The target is D-alanyl carrier protein from Bacillota.

Target sequence: MLKMEEKILDLLEEICEDDIIREERDMDLFEEDILDSLGFAELLTRIEEETGVIISPSEVVRDDINTVNKILELVKSKKQG

Starting antibody Fv, with VH and VL each numbered sequentially: VH: EVQLVQSGAEVKKPGSSVKVSCKASGGTLSDLAISWVRQAPGQGLEWMGVIDHRRGYINYAQKFQGRVTITADESTSTAYMELSSLRSEDTAVYYCARERYSRRPRGELLYWGQGTLVTVSS VL: NFMLTQPHSVSESPGKTVTISCTRSSGSIGSNNLQWYQQRPGSAPTTVIYDYNKRLSGVPDRFSGSIDSSSNSASLTISGLKTEDEADYYCQSVDSSGTTAVFGGGTKLTVL

The predicted pose of the binder on its target:
């Protein structure tokens, strides 16, 4: 669980090229221009590669995934635990 | 959480040099941008310079150019500030501060070390 | 380059609101990033506001930052003042390259 969270934070920092994502977990990443649609699509691909969790872009809307905490909860909910 | 831990207080003679260390801990961040800021007793904050080891640049405040050297050791996540030709007016608390990593030009000092008192006296 | 000018001191009573100004001498206040730091006596600075108006995690929402282009200044506003807010406050910006920091002279806030 902690390993999963660290992995997602590492991916977010890498893709966003911004380490504020580690501290400001409820910041709207899209409104702040930290993450865009292309970056989010890359994130979903990398999550599958690194964790095996598959999230279809068609099953989420921006408000479901616009913060680090929401992204972490989505990945957690998709993983068998 | 990222923490910056600085080396201990030092007492120096005029004309000598001091080297202060700043170790980043509590994370895996090896590619730090570290600014150095000093504060003389009863005075304000004075920026001295920055090193961004990952992006390969160092910049010094013009006032300290020629006397300050800022370096970093990526393997130990430690930055250093060396100030030479010390004078009594260099008596100050020396802080390191970690900049936010971002795509755009930074300058956001988000985390601060505890400070290192350097006293220059005869 | 430019300078950032702050009032030397401000004071206000607990529960009230105070505003600390930071005026830029040349170039637009909105052209470069701007931060606010709090320094309690005997302590290291801590970051309150980054990028004009964003609170660092853990900073109470009674702290806010703003800019005013007509006066070419930034402001730190602290509402619901508490005695623990008594500190020195510094604004800081960067030059156009983002690699040279400029600090304001600092403002001593007294909570009476």
């Amino acid at each position: 669980m902690l390993k999963m969270e660290e992995k997602i934070l590492d991916l977010l920092e890498e893709i966003c090229e911004d380490d504020i994502i580690r501290e400001e977990r409820d910041m709207d990443l899209f409104e702040e221009d930290i993450l865009d649609s292309l970056g989010f699509a890359e994130l979903l691909t990398r999550i599958e590669e690194e964790t095996g969790v598959i999230i279809s872009p068609s099953e989420v809307v921006r408000d479901d995934i616009n913060t680090v905490n929401k992204i972490l909860e989505l990945v957690k909910s998709k993983k068998q635990g | 959480e990222v923490q910056l831990v600085q080396s201990g207080a030092e007492v120096k003679k005029p004309g000598s040099s001091v080297k202060v260390s700043c170790k980043a801990s509590g994370g895996t961040l090896s590619d730090l941008a570290i600014s150095w800021v000093r504060q003389a007793p009863g005075q304000g904050l004075e920026w001295m310079g920055v090193i961004d080891h990952r992006r390969g640049y160092i910049n010094y405040a013009q006032k300290f150019q020629g006397r300050v050297t800022i370096t970093a050791d990526e393997s130990t996540s430690t930055a250093y500030m060396e100030l030479s030709s010390l004078r009594s007016e260099d008596t100050a608390v020396y802080y390191c501060a970690r900049e936010r990593y971002s795509r755009r030009p930074r300058g956001e000092l988000l985390y601060w070390g505890q400070g290192t008192l350097v006293t220059v006296s005869s | 380059n430019f300078m950032l000018t702050q009032p030397h001191s401000v004071s206000e009573s607990p529960g009230k609101t105070v505003t600390i100004s930071c005026t830029r001498s040349s170039g637009s206040i909105g052209s470069n990033n701007l931060q606010w730091y709090q320094q309690r006596p005997g302590s290291a600075p801590t970051t309150v506001i980054y990028d004009y108006n964003k609170r660092l995690s853990g900073v109470p929402d009674r702290f806010s930052g703003s800019i005013d282009s007509s006066s070419n200044s930034a402001s730190l506003t602290i509402s619901g003042l508490k005695t623990e807010d008594e500190a020195d406050y510094y604004c800081q910006s960067v030059d156009s390259s983002g690699t040279t920091a400029v600090f304001g002279g600092g403002t001593k806030l007294t909570v009476l």

All structures and effects on binding described here are computed, and however reasonable they seem, none has been measured.

## Variant 1

VH Ser102Tyr replaces a CDR-H3 serine that hydrogen-bonds to target Asp18. The variant ranks worse, so the starting design remains the incumbent. Tyrosine rests against Asp18 without that bond, suggesting that a small hydroxyl side chain fits better.

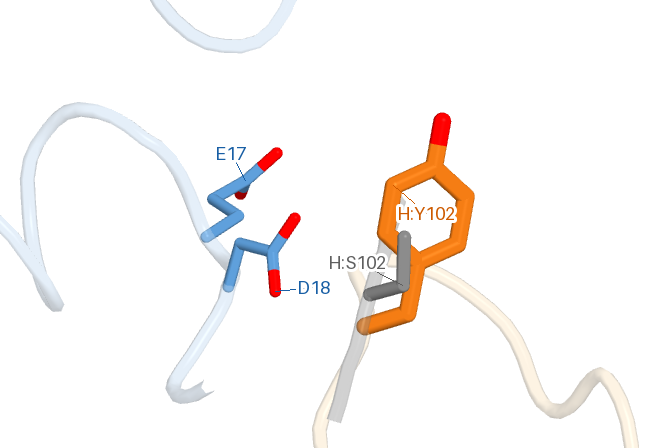
VH Ser102Tyr, with the old side chain in gray, the new one in orange, and target Glu17 and Asp18 in blue. Each close-up shows one of several predicted models, with close polar atoms joined by dashes; some don't hold up in repeat predictions, and the text doesn't count them.

## Variant 2

VH Arg98Asn alters the CDR-H3 residue that forms a salt bridge with target Asp19. It is predicted to be very harmful. No reliable pose emerges, plausibly because short, neutral asparagine cannot supply the charge pairing.

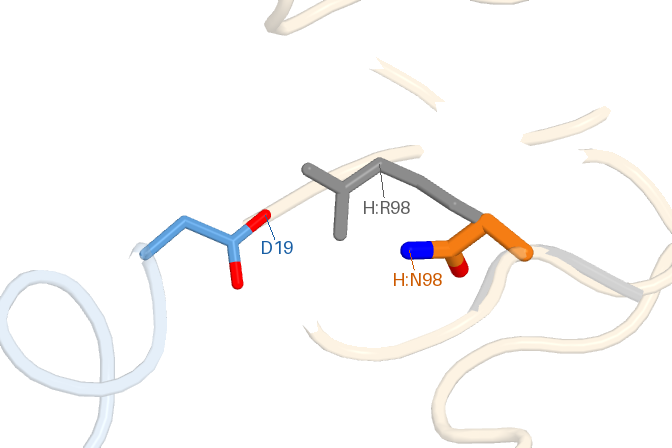
VH Arg98Asn, overlaid on the earlier pose beside target Asp19.

## Variant 3

VH Tyr101His + Arg103His + Tyr111His comes with VL Leu56Gln. VH Tyr101 lies against target Glu13 and Glu17 through Asp19, VH Arg103 pairs with target Glu17, and VH Tyr111 hydrogen-bonds to target Glu23. VL Leu56, in CDR-L2, grazes target Glu24.

The combination ranks far worse and cannot be placed with confidence. Disturbing several CDR-H3 contacts probably contributes, though no single replacement can be blamed.

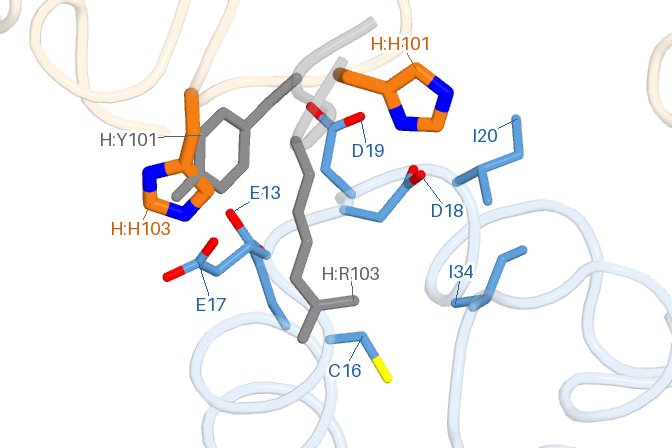
VH Arg103His + Tyr101His on the earlier pose, near target Glu13, Glu17, Asp18 and Asp19.

## Variant 4

VH Tyr101Lys removes the ring lying against target Glu13, Glu17, Asp18 and Asp19. This is predicted to stabilize the complex, and the variant becomes the incumbent.

Lysine keeps the backbone hydrogen bonds to target Asp19 and adds a salt bridge to Glu13, while VH Ser102 loses its bond to target Asp18. The charge may help, or a flexible polar chain may simply suit this acidic patch better than a ring.

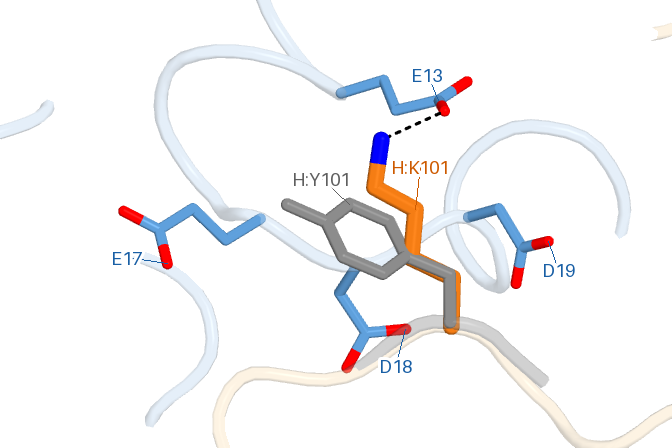
VH Tyr101Lys with target Glu13, Glu17, Asp18 and Asp19.

## Variant 5

VH Arg100His + Arg103Phe is combined with VL Tyr50Ile + Leu56Trp. The arginines pair with target Asp18 and Glu17, respectively. Framework VL Tyr50 sits against target Ile20, and VL Leu56 brushes target Glu24.

The predicted harm is large, and the binding geometry is uncertain. Removing two positive charges facing acidic residues is a likely cause.

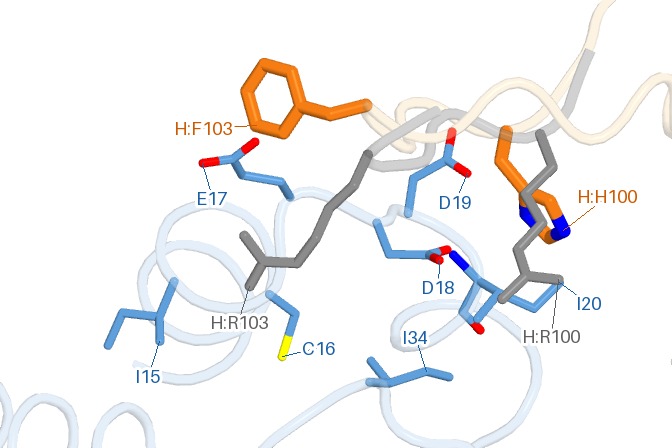
VH Arg103Phe + Arg100His on the earlier pose, near target Glu17, Asp18 and Ile20.

## Variant 6

VH Arg103Met changes only the arginine that pairs with target Glu17 and hydrogen-bonds to the backbone of Ile15 and Cys16. It ranks far below the incumbent.

Methionine retains the packing and backbone bond with target Glu17 but loses the other interactions. A long side chain alone seems insufficient without arginine's charged, hydrogen-donating tip.

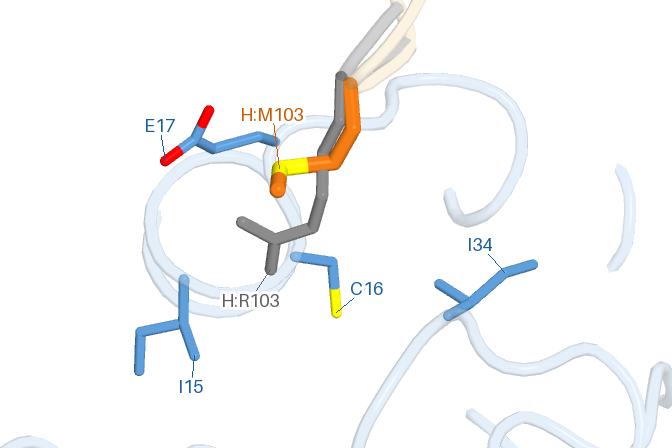
VH Arg103Met with target Ile15, Cys16, Glu17 and Ile34.

## Variant 7

In VH His53Pro + Gly56Asp + Arg98Lys + Pro105Tyr, only Arg98 starts with a steady contact, its salt bridge to target Asp19. Together the replacements are predicted to be helpful, and all four are carried forward.

VH Lys98 preserves the bridge, VH Tyr105 skims target Asp18, and the two CDR-H2 replacements make no lasting contact. VH Ser102 regains its bond to target Asp18, and VH Leu110 meets target Ile20. Meanwhile, VH Lys101 lets go of target Glu13, and VH Arg103 of target Ile15. The loop may settle more favorably, but the credit cannot be divided.

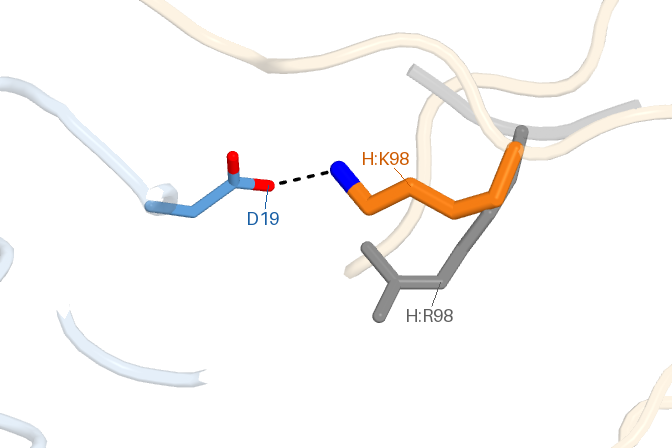
VH Arg98Lys beside target Asp19, with the old binder overlaid on the new pose.

## Variant 8

VH Arg104Ile replaces a CDR-H3 arginine that hydrogen-bonds to the backbone of target Asp33. The change is predicted to be harmless but brings no gain, so the incumbent stays. Isoleucine makes no steady contact, which suggests that the bond contributes little.

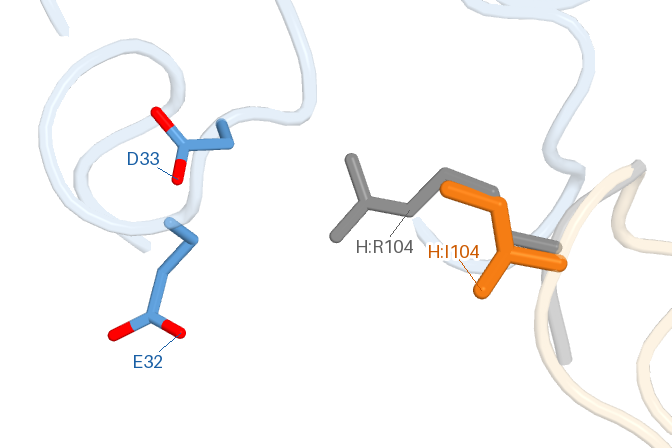
VH Arg104Ile with target Glu32 and Asp33.

## Variant 9

VH Ser102Asp changes the serine that touches and hydrogen-bonds to target Asp18. It is predicted to destabilize the complex severely. The new carboxylate sits close to that of Asp18, and their repulsion probably outweighs the contacts gained elsewhere with target Glu13 and Ile15.

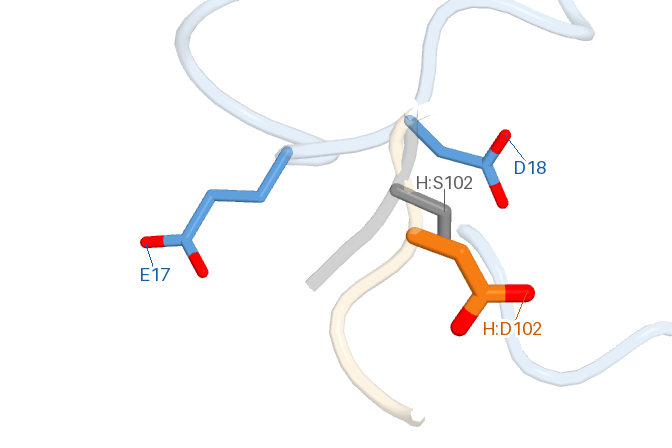
VH Ser102Asp with target Glu17 and Asp18.

## Variant 10

VH Arg100Ser + Arg103Leu + Leu110His + Tyr111Pro changes residues that contact target Asp18, Glu17, Ile20 and Glu23, respectively. This variant ranks much worse and yields no dependable pose. Lost charge pairing and packing could both matter, as could proline's constraint on the backbone.

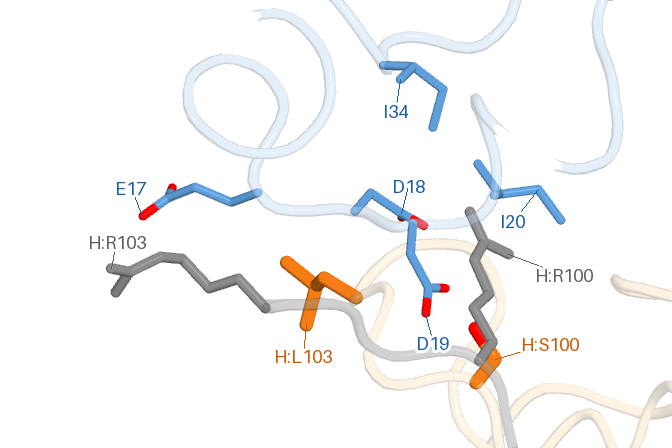
VH Arg103Leu + Arg100Ser on the earlier pose, near target Glu17, Asp18 and Ile20.

## Variant 11

VL Ser57Thr adds a methyl group to a CDR-L2 residue whose backbone hydrogen-bonds to target Glu24. The ranking is essentially unchanged, and serine stays. Threonine keeps that bond and adds one through its side chain, perhaps gaining little over bonding with water.

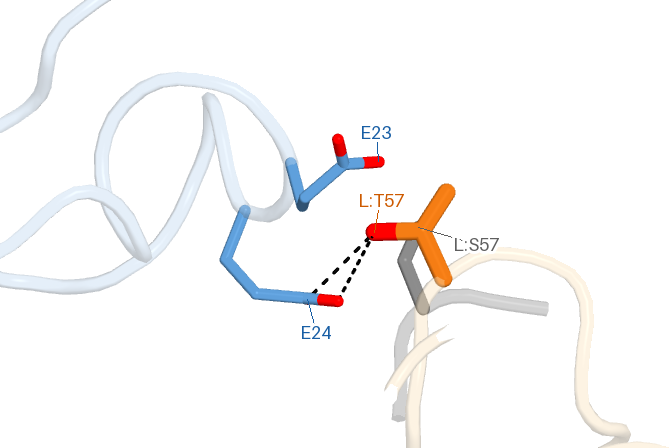
VL Ser57Thr with target Glu23 and Glu24.

## Variant 12

VH Lys98Tyr + Arg100Leu + Lys101Arg accompanies VL Leu56Lys. In the incumbent, both VH lysines contact target Asp19, VH Arg100 pairs with target Asp18, and VL Leu56 just reaches target Glu24. The set is predicted to be strongly destabilizing.

VH Tyr98 hydrogen-bonds to target Asp19, VH Arg101 keeps a backbone bond to it, and VH Leu100 lies against target Asp19 and Ile20. However, the salt bridges to target Glu17, Asp18 and Asp19 all disappear. A new one between VL Lys56 and target Glu24 apparently cannot compensate.

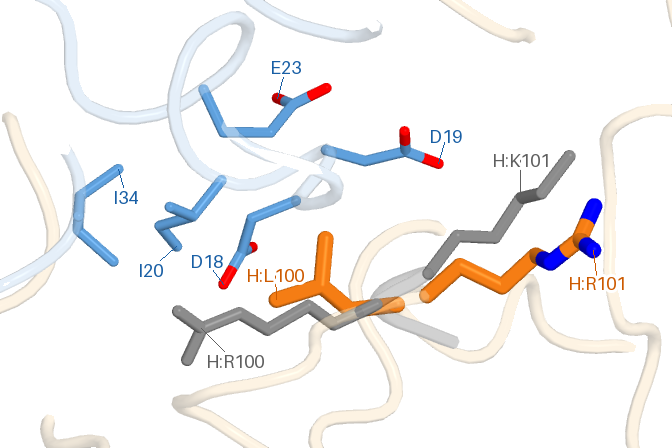
VH Arg100Leu + Lys101Arg near target Asp18, Asp19 and Ile20.

## Variant 13

VH Leu29Ile + Leu109Ile and VL Tyr52Asn + Ala101Leu alter CDR residues with no steady hold on the target. The variant ranks better and takes over as the incumbent. The new residues make no steady contacts either, so the interface does not explain the gain.

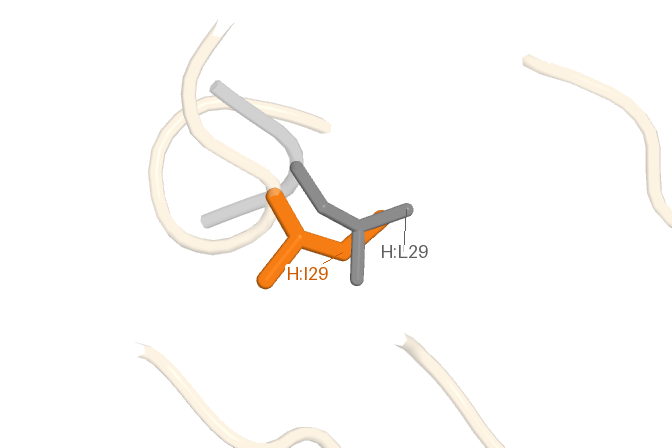
VH Leu29Ile, with no target residue near enough to be shown.

## Variant 14

VH Thr28Ser + Ile29Leu + Asp56Gly + Lys101Tyr includes three returns to the starting sequence. Of the outgoing residues, only VH Lys101 steadily engages the target, at Asp19. The result ranks worse.

VH Tyr101 keeps the backbone bonds and spreads over target Glu17 through Asp19, while VH Ser102 loses its packing against target Asp18. A ring may again be the poorer fit, although the other replacements could contribute.

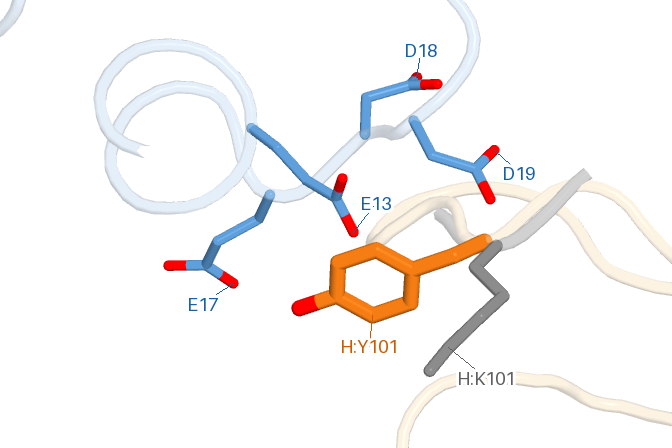
VH Lys101Tyr with target Glu13, Glu17, Asp18 and Asp19.

## Variant 15

VH Lys101Gln neutralizes a residue that leans on target Asp19 and bonds to it through the backbone. It ranks about level with the incumbent, which is retained.

Glutamine preserves the backbone bonds, and VH Arg54 gains a salt bridge to target Glu13. Charge at VH position 101 thus appears dispensable here, though the new bridge may mask a loss.

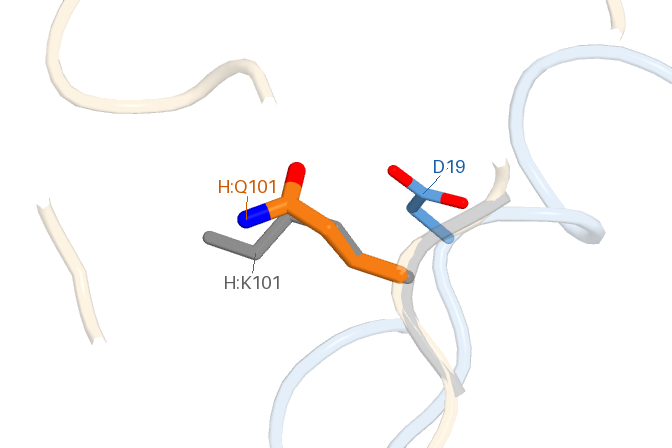
VH Lys101Gln with target Asp19.

## Variant 16

VH Tyr111Ala removes a ring resting against target Glu23. The replacement is predicted to be harmful. Alanine makes no lasting contact, and VH Lys101 loses its packing against target Asp19, so the ring may both cover the target and support CDR-H3.

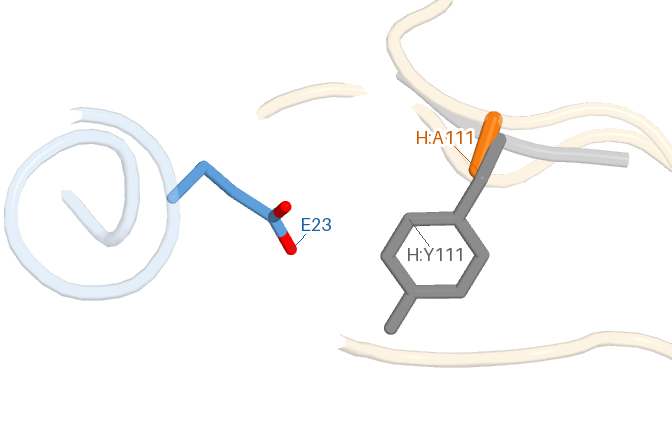
VH Tyr111Ala with target Glu23.

## Variant 17

VH Arg100Tyr + Tyr111Lys is joined by VL Leu56His + Ser57Arg. The outgoing VH residues contact target Asp18, Ile20 and Glu23, while both VL residues border target Glu24. The variant falls far behind the incumbent, with no trustworthy pose. Losing the charge opposite target Asp18 is one possible cause among several.

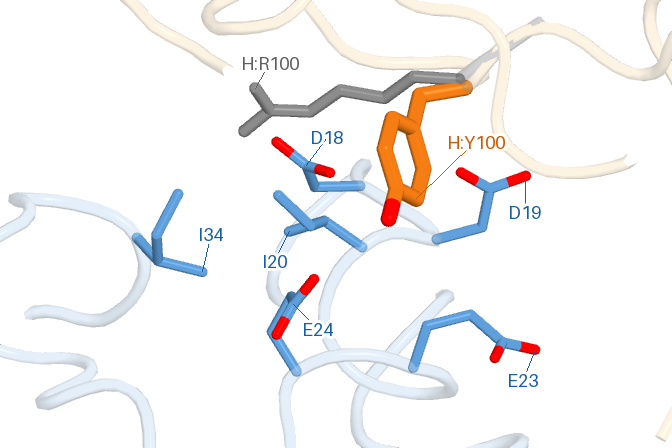
VH Arg100Tyr near target Asp18, Asp19 and Ile20.

## The final design

Variant 13 is the best overall and ranks far better than the start, with a confidently predicted interface. It carries VH Leu29Ile + His53Pro + Gly56Asp + Arg98Lys + Tyr101Lys + Pro105Tyr + Leu109Ile and VL Tyr52Asn + Ala101Leu.

Final sequence: VH: EVQLVQSGAEVKKPGSSVKVSCKASGGTISDLAISWVRQAPGQGLEWMGVIDPRRDYINYAQKFQGRVTITADESTSTAYMELSSLRSEDTAVYYCAKERKSRRYRGEILYWGQGTLVTVSS VL: NFMLTQPHSVSESPGKTVTISCTRSSGSIGSNNLQWYQQRPGSAPTTVIYDNNKRLSGVPDRFSGSIDSSSNSASLTISGLKTEDEADYYCQSVDSSGTTLVFGGGTKLTVL

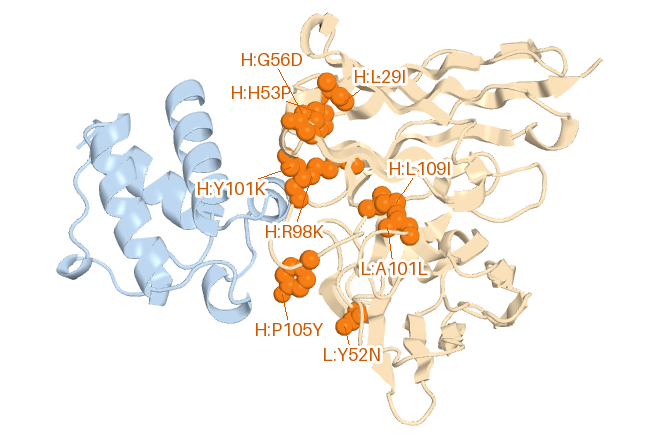
The final complex, with the target in pale blue, the binder in pale orange and side chains that differ from the start as orange spheres.

## What this target wants

The predictions favor a CDR-H3 that meets the target's acidic stretch with positive charges: lysine or arginine at VH 98 for Asp19, VH Arg103 for Glu17, and probably VH Arg100 for Asp18, although that arginine is never replaced alone. Between them, they prefer a small hydrogen-bonding serine at VH 102 and a flexible lysine or glutamine at VH 101, whose backbone holds target Asp19.

Around this core, the models favor a ring at VH 111 against target Glu23. They also place VH Leu110 and VL Tyr50 over target Ile20, and VL Lys54 opposite target Glu32. VH 104 and VL 57 tolerate the replacements tried, and residues outside the interface can matter too.

The changes to avoid, according to these predictions, are neutralizing the core salt bridges, putting tyrosine at VH 101 or 102, trimming VH Tyr111 to alanine, and placing a negative charge beside target Asp18.